The target is a papain-like cysteine protease family protein from unclassified Streptomyces, and the sequence shown may be one domain of it.

Target sequence: MTTLPFTMQKQVKSNWCWAAVAASAATFYNGSTPWTQCRVANSNLNRGDCCGSPAGDPCNVTSVLDRPLTIVNCFDRMVNASVPESDAVTEIVRNHPLCLRVRWSDGSGHFLAIVGYGESVGVVFVDDPIYGSAAILYSVLRTRYQGSGTWTHSYFTTAR

Starting binder, 73 residues: MRDLLEKILEKLVEILPDYDIEVYRRSSSGRGPSIVIFKVRLFKPDDKDDPLTLLVYVEYDRDGNLRLVLFPE

Modelled complex:
Amino acid sequence: MTTLPFTMQKQVKSNWCWAAVAASAATFYNGSTPWTQCRVANSNLNRGDCCGSPAGDPCNVTSVLDRPLTIVNCFDRMVNASVPESDAVTEIVRNHPLCLRVRWSDGSGHFLAIVGYGESVGVVFVDDPIYGSAAILYSVLRTRYQGSGTWTHSYFTTAR
Amino acid sequence: MRDLLEKILEKLVEILPDYDIEVYRRSSSGRGPSIVIFKVRLFKPDDKDDPLTLLVYVEYDRDGNLRLVLFPE
């Protein structure tokens, strides 16, 4: 049983799961990181105002995760699928949180991270910027996260 | 303490095999007691849009066996 000393930030805006995951990864790999969620959003969206309160909340938009992870120098590679549990365990053994995207039943997406594995095969620990830290079966995470979420993309992280 | 999350999950999977189960550590920002309470979300295969949410705290009996106390949120 191994769990990384990873802390997922609560997302600051309703669509900022990508910003929270990227800032949290940056903090995990470098405790002195300058990357906050709003700074990640500025760079990702090519804006300068996401750390303020611009009218209409234009920074509160969805995004991919590979570019935010690249911005914070934590991106390794992406797979357009879920991965076998052994791949996730390997990343945790290497001290790498494994980020992932789920697709909801309405077609929209959400991001979270695997940050540990249990004593029993099939148990993993996830950190989610909305729902918090949980224990879940790997089979449930792959196809039925939060009831309906299907794991569609995997984002391997590293220190750069 | 993630050991407790896993033990709760395994017990609930055994007792409630027809549910998908997610076991969370409860936020300490609630109005409840200061003891550690876990939040459990139960999803039935045919009613994924209305999960049952339970609060769980852990006791140990005099033999050291895990006892779960469940109540609705």

The structures here are predicted, and the binding outcomes are computed from the interfaces of those predicted structures; nothing has been measured.

Step 1. Variant aspartate 20 to leucine, scored against the target: a predicted loss in affinity. Residue 20 sits on the binder's first strand, beside the target's helix residue Val140 and loop residue Arg144. Asp20 packs on both and forms a salt bridge with Arg144. Leu20 still packs on both, but the salt bridge is gone. The backbone of the binder's Pro45 picks up a hydrogen bond to Arg144, which does not rescue the result. The likely reason is charge: leucine cannot pair with the target's positive arginine. Asp20 stays.

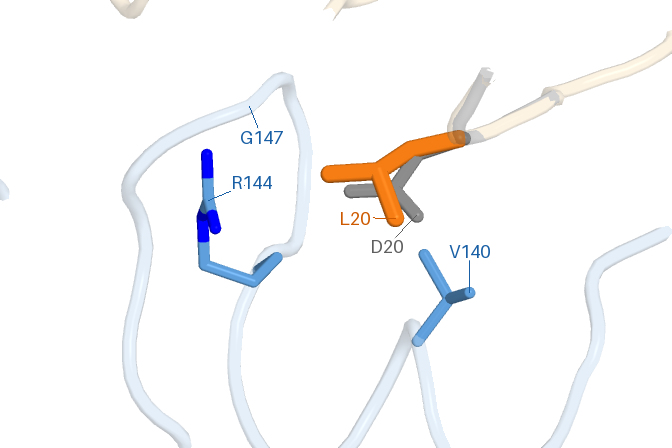
Aspartate 20 to leucine, with the old side chain in gray, the new one in orange and the target's Val140, Arg144 and Gly147 in blue. In every panel, a dashed line is a polar contact in that particular model; the text counts only contacts that most of the models share.

Step 2 joins two mutations, glutamate 10 to leucine and arginine 41 to lysine. Affinity after the pair is predicted to stand above that of the best design so far. Residue 10 is on the binder's first helix, where Glu10 hydrogen-bonds to the target's Ser120. Leu10 gives that up and packs on the target's Val123 instead. On the second strand, Arg41 only grazes Tyr131 and Gln146, while Lys41 hydrogen-bonds to Gln146. Elsewhere, three binder residues gain packing: Leu5 on Phe125, Val13 on Leu137 and Lys48 on Ser148. A nonpolar leucine plausibly suits Val123, but the two mutations arrive together and the gain cannot be divided between them. Both are carried forward.

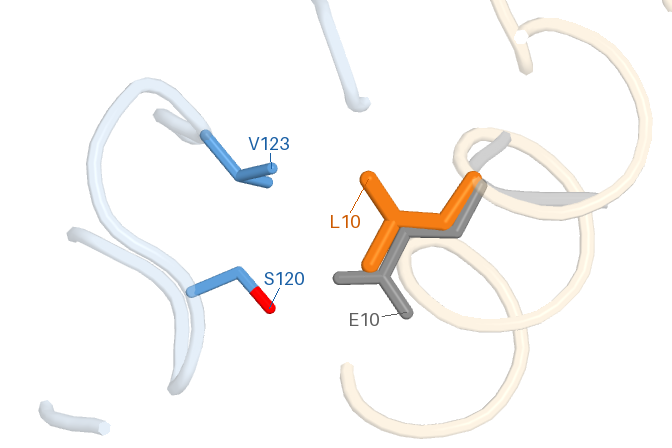
Glutamate 10 to leucine, with the target's Ser120 and Val123.

Step 3. With valine 69 to threonine, the association of this binder with the target seems to hold, by prediction. Residue 69 lies on the binder's fourth strand and has no steady contact with the target, either as valine or as threonine. A change of polarity away from the interface would be expected to matter little to binding. With nothing gained, Val69 stays.

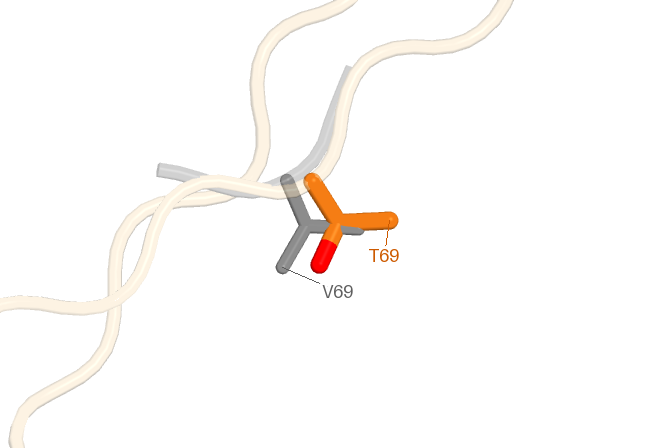
Valine 69 to threonine, with no target residue close enough to be drawn.

Step 4. Here's the takeaway for lysine 48 to tyrosine: predicted binding holds steady. Residue 48 is in a binder loop, against the target's loop residues Gly147 and Ser148. Lys48 packs on both, and so does Tyr48. The binder's Leu5 loses its packing on Phe125, at no visible cost to the prediction. Since the local contacts are the same, the aromatic ring seems to add nothing that the lysine chain lacks. Lys48 stays.

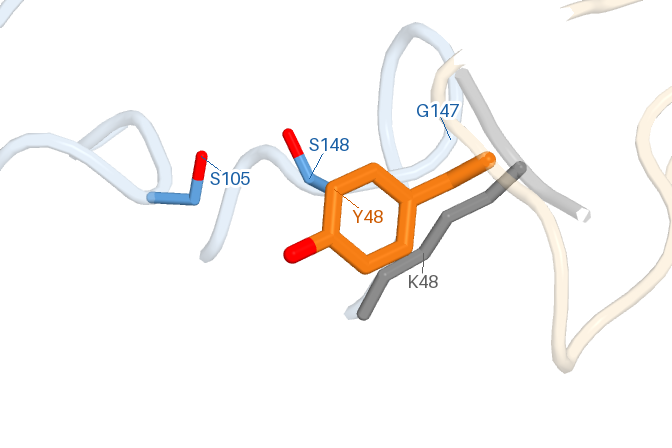
Lysine 48 to tyrosine, with the target's Ser105, Gly147 and Ser148.

Step 5. Regarding the target, the glutamate 22 to tryptophan variant is predicted to be as good a binder as the best design so far. Residue 22 is on the first strand. Glu22 packs on the target's Ile136 and Gln146, and its side chain hydrogen-bonds to both the backbone and the side chain of Gln146. Trp22 loses those hydrogen bonds but keeps the packing and adds Tyr145. Lys48 also lets go of Ser148. One reading is that the added nonpolar contact roughly pays for the lost polar ones. Glu22 stays.

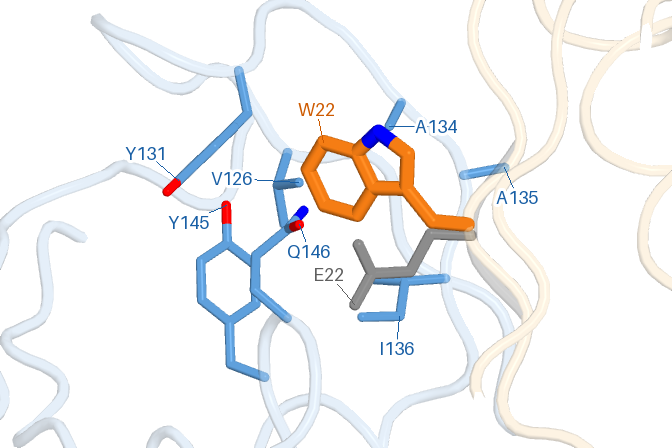
Glutamate 22 to tryptophan, with the target's Val126, Tyr131, Ala134, Ala135, Ile136, Tyr145 and Gln146.

Step 6 joins leucine 5 to lysine and lysine 41 to serine. If both go ahead, the best design so far is expected to remain the better binder of the target. Leu5, on the first helix, packs on the target's Phe125; Lys5 drops that contact and hydrogen-bonds to the backbone of Ser133. Lys41 loses its hydrogen bond to Gln146, because the shorter Ser41 makes no steady contact. The binder's Arg25 also loses its backbone pairing with Ser133, and Lys48 comes away from Gly147 and Ser148. The loss may come from either mutation or from both. Leu5 and Lys41 stay.

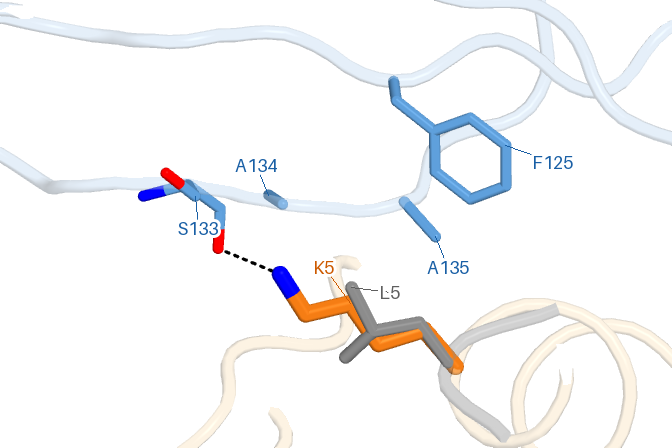
Leucine 5 to lysine, with the target's Phe125, Ser133, Ala134 and Ala135.

Step 7. Variant leucine 9 to methionine, scored against the target: a predicted loss in affinity. Residue 9 faces the target from the first helix, and Leu9 packs on Val123, Ala135 and Ile136. Met9 keeps all three and adds Leu137. Away from the site, Glu22 no longer packs on Gln146, and Lys48 no longer packs on Ser148. The contacts at residue 9 itself do not explain the result, since methionine is also nonpolar and touches more, not less. Leu9 stays.

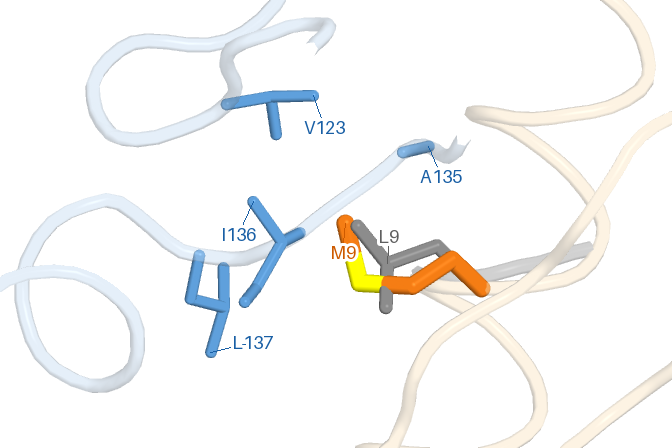
Leucine 9 to methionine, with the target's Val123, Ala135, Ile136 and Leu137.

Step 8. Affinity after glutamate 22 to glutamine is predicted to stand below that of the best design so far. Gln22 still packs on the target's Ile136 and Gln146 and still hydrogen-bonds to the Gln146 side chain. It loses the hydrogen bond to the Gln146 backbone, and the binder's Tyr24 comes off Gly132. Glutamine is about the size of glutamate but has no charge, so this swap gives up part of the polar network without adding nonpolar surface, which may be why it falls short. Glu22 stays.

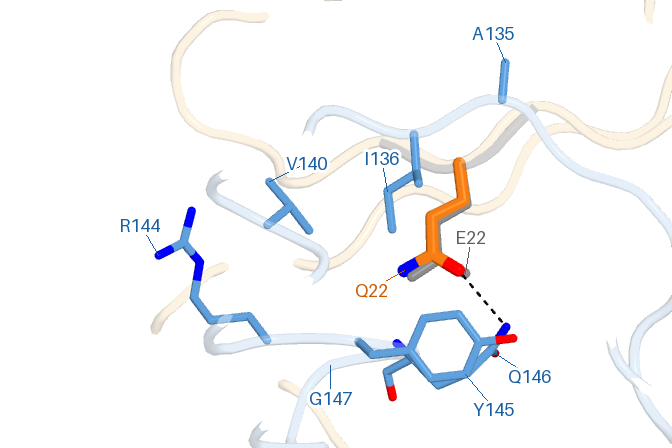
Glutamate 22 to glutamine, with the target's Ala135, Ile136, Val140, Arg144, Tyr145, Gln146 and Gly147.

Step 9 joins tyrosine 24 to histidine and arginine 25 to histidine. With these two, the association of this binder with the target seems, by prediction, to deteriorate. Tyr24, on the first strand, packs on the target's Tyr131, Gly132 and Ala134 and hydrogen-bonds to Gln146. His24 keeps Tyr131 and Ala134 and gains a hydrogen bond to the Tyr131 backbone, but loses both Gly132 and Gln146. In the neighboring loop, residue 25 keeps its backbone pairing with Ser133. The visible losses are therefore at residue 24, where the smaller ring may reach less of the target, though the pair is not separated. Tyr24 and Arg25 stay.

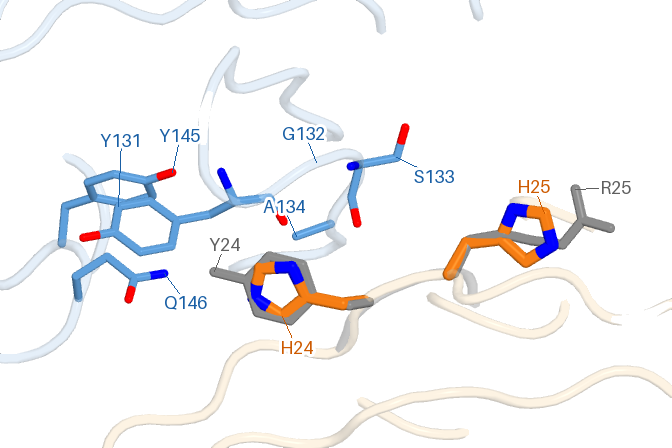
Tyrosine 24 to histidine and arginine 25 to histidine, with the target's Tyr131, Gly132, Ser133, Ala134, Tyr145 and Gln146.

Step 10 joins aspartate 3 to arginine and arginine 26 to threonine. Here's the takeaway for the pair: predicted binding holds steady. Asp3, near the start of the first helix, packs on the target's Met1. Arg3 does too, and it adds a salt bridge with Glu119, as opposite charges allow. Residue 26, in a loop, has no steady contact before or after. Leu5 loses its packing on Phe125. The new salt bridge brings no overall gain, and the contacts do not settle why. Asp3 and Arg26 stay.

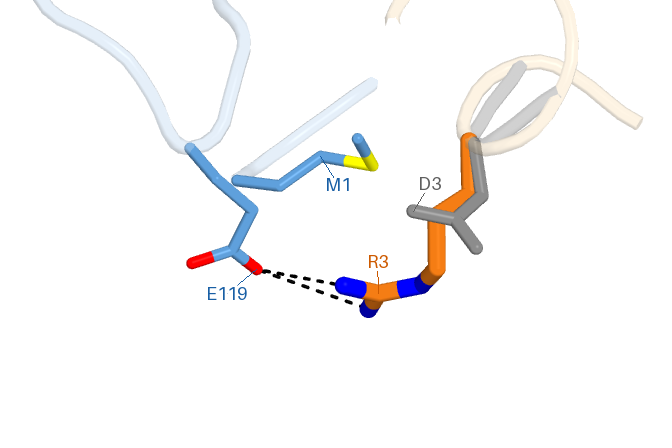
Aspartate 3 to arginine, with the target's Met1 and Glu119.

Step 11 joins glutamate 6 to arginine and leucine 10 to lysine. Regarding the target, this variant is predicted to be a far worse binder than the best design so far. Glu6, on the first helix, packs on Gly118, Glu119, Val123 and Phe125, and its side chain hydrogen-bonds to the backbone of Glu119 and Ser120. Arg6 keeps most of the packing but loses Glu119 and both hydrogen bonds. Leu10 packs on Val123, whereas Lys10 only skims Ser120. Leu5 moves from Phe125 to Ala134, and Glu22 and Lys48 each lose a contact. A charged lysine is a poor match for Val123, but the damage cannot be shared out between the two mutations. Glu6 and Leu10 stay.

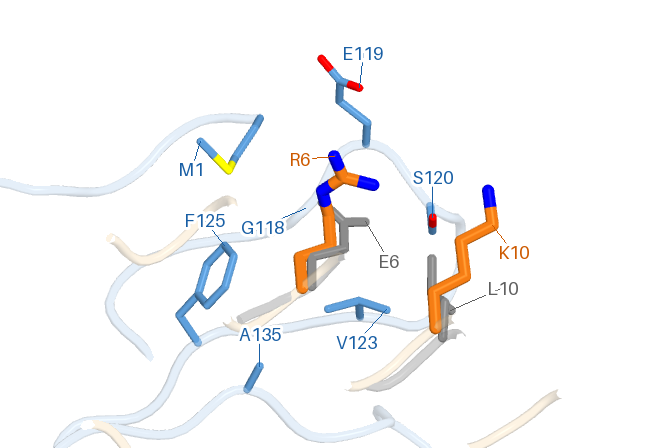
Glutamate 6 to arginine and leucine 10 to lysine, with the target's Met1, Gly118, Glu119, Ser120, Val123, Phe125 and Ala135.

Step 12 joins valine 13 to phenylalanine and valine 23 to arginine. If both go ahead, the best design so far is predicted to remain by far the better binder of the target. Val13, on the first helix, packs on the target's Leu137. Val23, on the first strand, pairs backbone to backbone with Ala135. For the double mutant, the prediction settles on no reliable placement against the target, so there are no new contacts to compare. Both new side chains are much larger than valine, and crowding is possible, but neither can be singled out. Both valines stay.

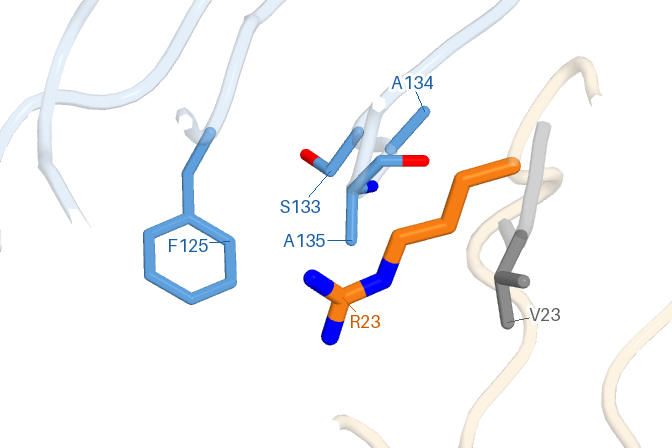
Valine 23 to arginine, laid onto the earlier design's pose, with the target's Phe125, Ser133, Ala134 and Ala135.

Step 13 joins tyrosine 24 to isoleucine and phenylalanine 43 to tyrosine. Variant with both, scored against the target: a predicted loss in affinity. Ile24 merely brushes Tyr131, Ser133 and Ala134, and the hydrogen bond to Gln146 is gone. On the second strand, Tyr43 packs on Gln146 and Gly147 just as Phe43 does. Leu5 and Lys48 lose packing on Phe125 and Ser148. Isoleucine has neither an aromatic ring nor a polar group, which probably hurts at residue 24, though the mutation at 43 is not cleared. Tyr24 and Phe43 stay.

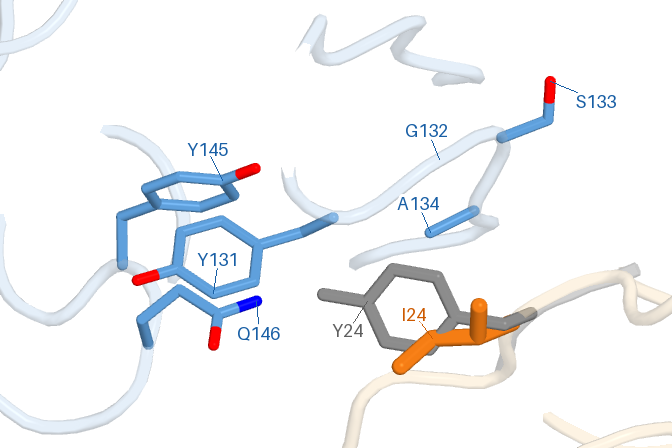
Tyrosine 24 to isoleucine, with the target's Tyr131, Gly132, Ser133, Ala134, Tyr145 and Gln146.

Step 14 joins leucine 5 to phenylalanine and phenylalanine 43 to glycine. Affinity after the pair is predicted to stand far below that of the best design so far. Before the change, Leu5 packs on the target's Phe125, and Phe43 on Gln146 and Gly147. Afterward the model again finds no placement it can trust, so the new contacts cannot be read. Glycine has no side chain to replace the ring at 43, a plausible part of the problem, but the larger residue at 5 may contribute as well. Leu5 and Phe43 stay.

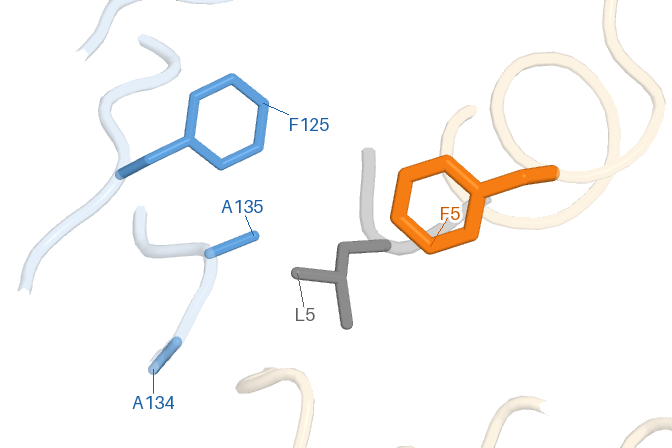
Leucine 5 to phenylalanine, laid onto the earlier design's pose, with the target's Phe125, Ala134 and Ala135.

Step 15. With glutamate 6 to aspartate, the association of this binder with the target seems, by prediction, to deteriorate. Asp6 keeps its packing on Gly118 and Phe125 and its hydrogen bond to the Glu119 backbone. It loses the packing on Glu119 and Val123 and the hydrogen bond to the Ser120 backbone, and its negative charge now sits close to that of Glu119. Leu10 gains packing on Ser120, and Tyr24 on Ser133, without making up the difference. Aspartate carries the same charge on a shorter side chain, so length appears to matter here. Glu6 stays.

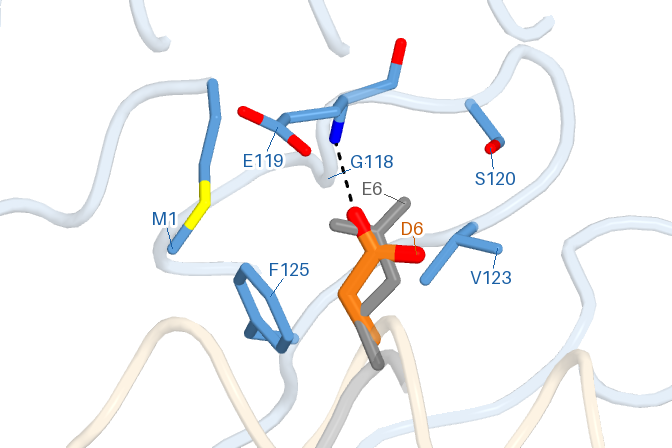
Glutamate 6 to aspartate, with the target's Met1, Gly118, Glu119, Ser120, Val123 and Phe125.

Step 16. Here's the takeaway for leucine 10 to proline: predicted binding deteriorates sharply. Pro10 loses the packing on Val123 and makes only marginal contact with Ser120. The effects spread along the helix: Glu6 loses Val123 and its hydrogen bond to the Ser120 backbone and comes near the like charge of Glu119, while Val13 loses Leu137. Glu6 gains Met1 and Tyr24 gains Ser133, which is little compensation. Proline tends to disrupt helices, and that probably explains the breadth of the loss. Leu10 stays.

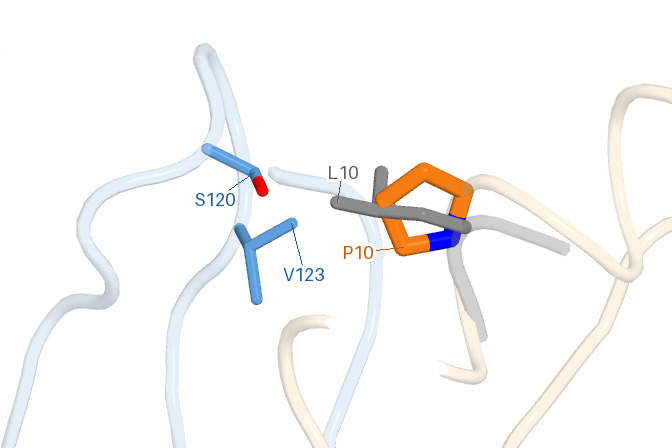
Leucine 10 to proline, with the target's Ser120 and Val123.

Step 17. Regarding the target, the glutamate 22 to isoleucine variant is predicted to be a better binder than the best design so far. Ile22 gives up the hydrogen bonds to Gln146 but packs on Ile136, Tyr145 and Gln146. Tyr24 loses Gly132, and Lys48 loses Ser148 and sits near the like charge of Arg144. A nonpolar side chain plausibly suits Ile136 and Tyr145. Trp22 touches the same three residues yet only ties with glutamate, so contacts alone do not explain isoleucine's edge; its smaller size may help. Ile22 is carried forward.

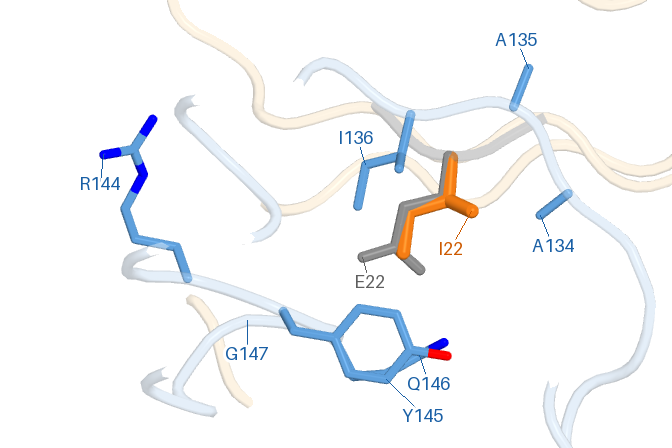
Glutamate 22 to isoleucine, with the target's Ala134, Ala135, Ile136, Arg144, Tyr145, Gln146 and Gly147.

The best design overall is therefore the starting binder with Leu10, Lys41 and Ile22, and it is predicted to bind far better than the start.

Final binder sequence: MRDLLEKILLKLVEILPDYDIIVYRRSSSGRGPSIVIFKVKLFKPDDKDDPLTLLVYVEYDRDGNLRLVLFPE

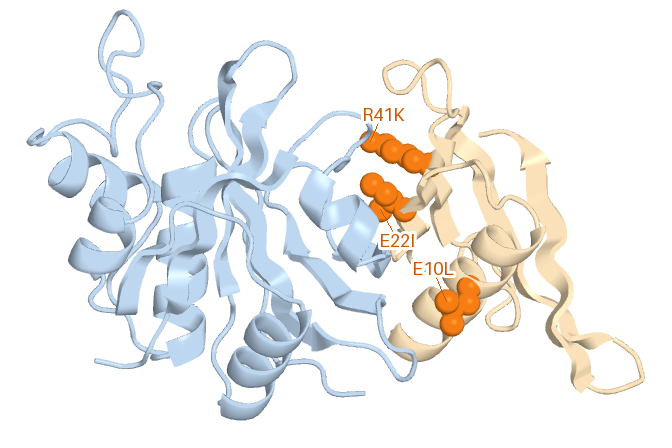
The whole final complex, with the target in pale blue, the binder in pale orange and the side chains that differ from the start as orange spheres.

What does this target want from a binder? The predictions favor a first helix with a nonpolar face against Val123, Ala135 and Ile136. Leucine serves best of the residues tried at positions 9 and 10; methionine at 9 is weaker, and proline at 10 is very costly. Lysine at 10 also fares badly, though only alongside a mutation at 6. Position 6 favors glutamate, long enough to hydrogen-bond to the backbone of Glu119 and Ser120; aspartate falls short.

On the first strand, the predictions favor an acid at 20 to pair with Arg144, and a compact nonpolar residue at 22 over glutamate, glutamine or tryptophan. Tyrosine is favored at 24, since both replacements lose its hydrogen bond to Gln146 and fare worse, each with a second mutation present. Lysine at 41, phenylalanine at 43, leucine at 5 and valine at 13 and 23 look worth keeping, but they are tested only in combinations, so their separate weights remain open.

Positions 48 and 69 tolerate the single changes tried, and an added salt bridge from position 3 to Glu119 earns nothing visible. What the predictions advise against is removing the charge at 20, shortening the acid at 6, or breaking the helix at 10.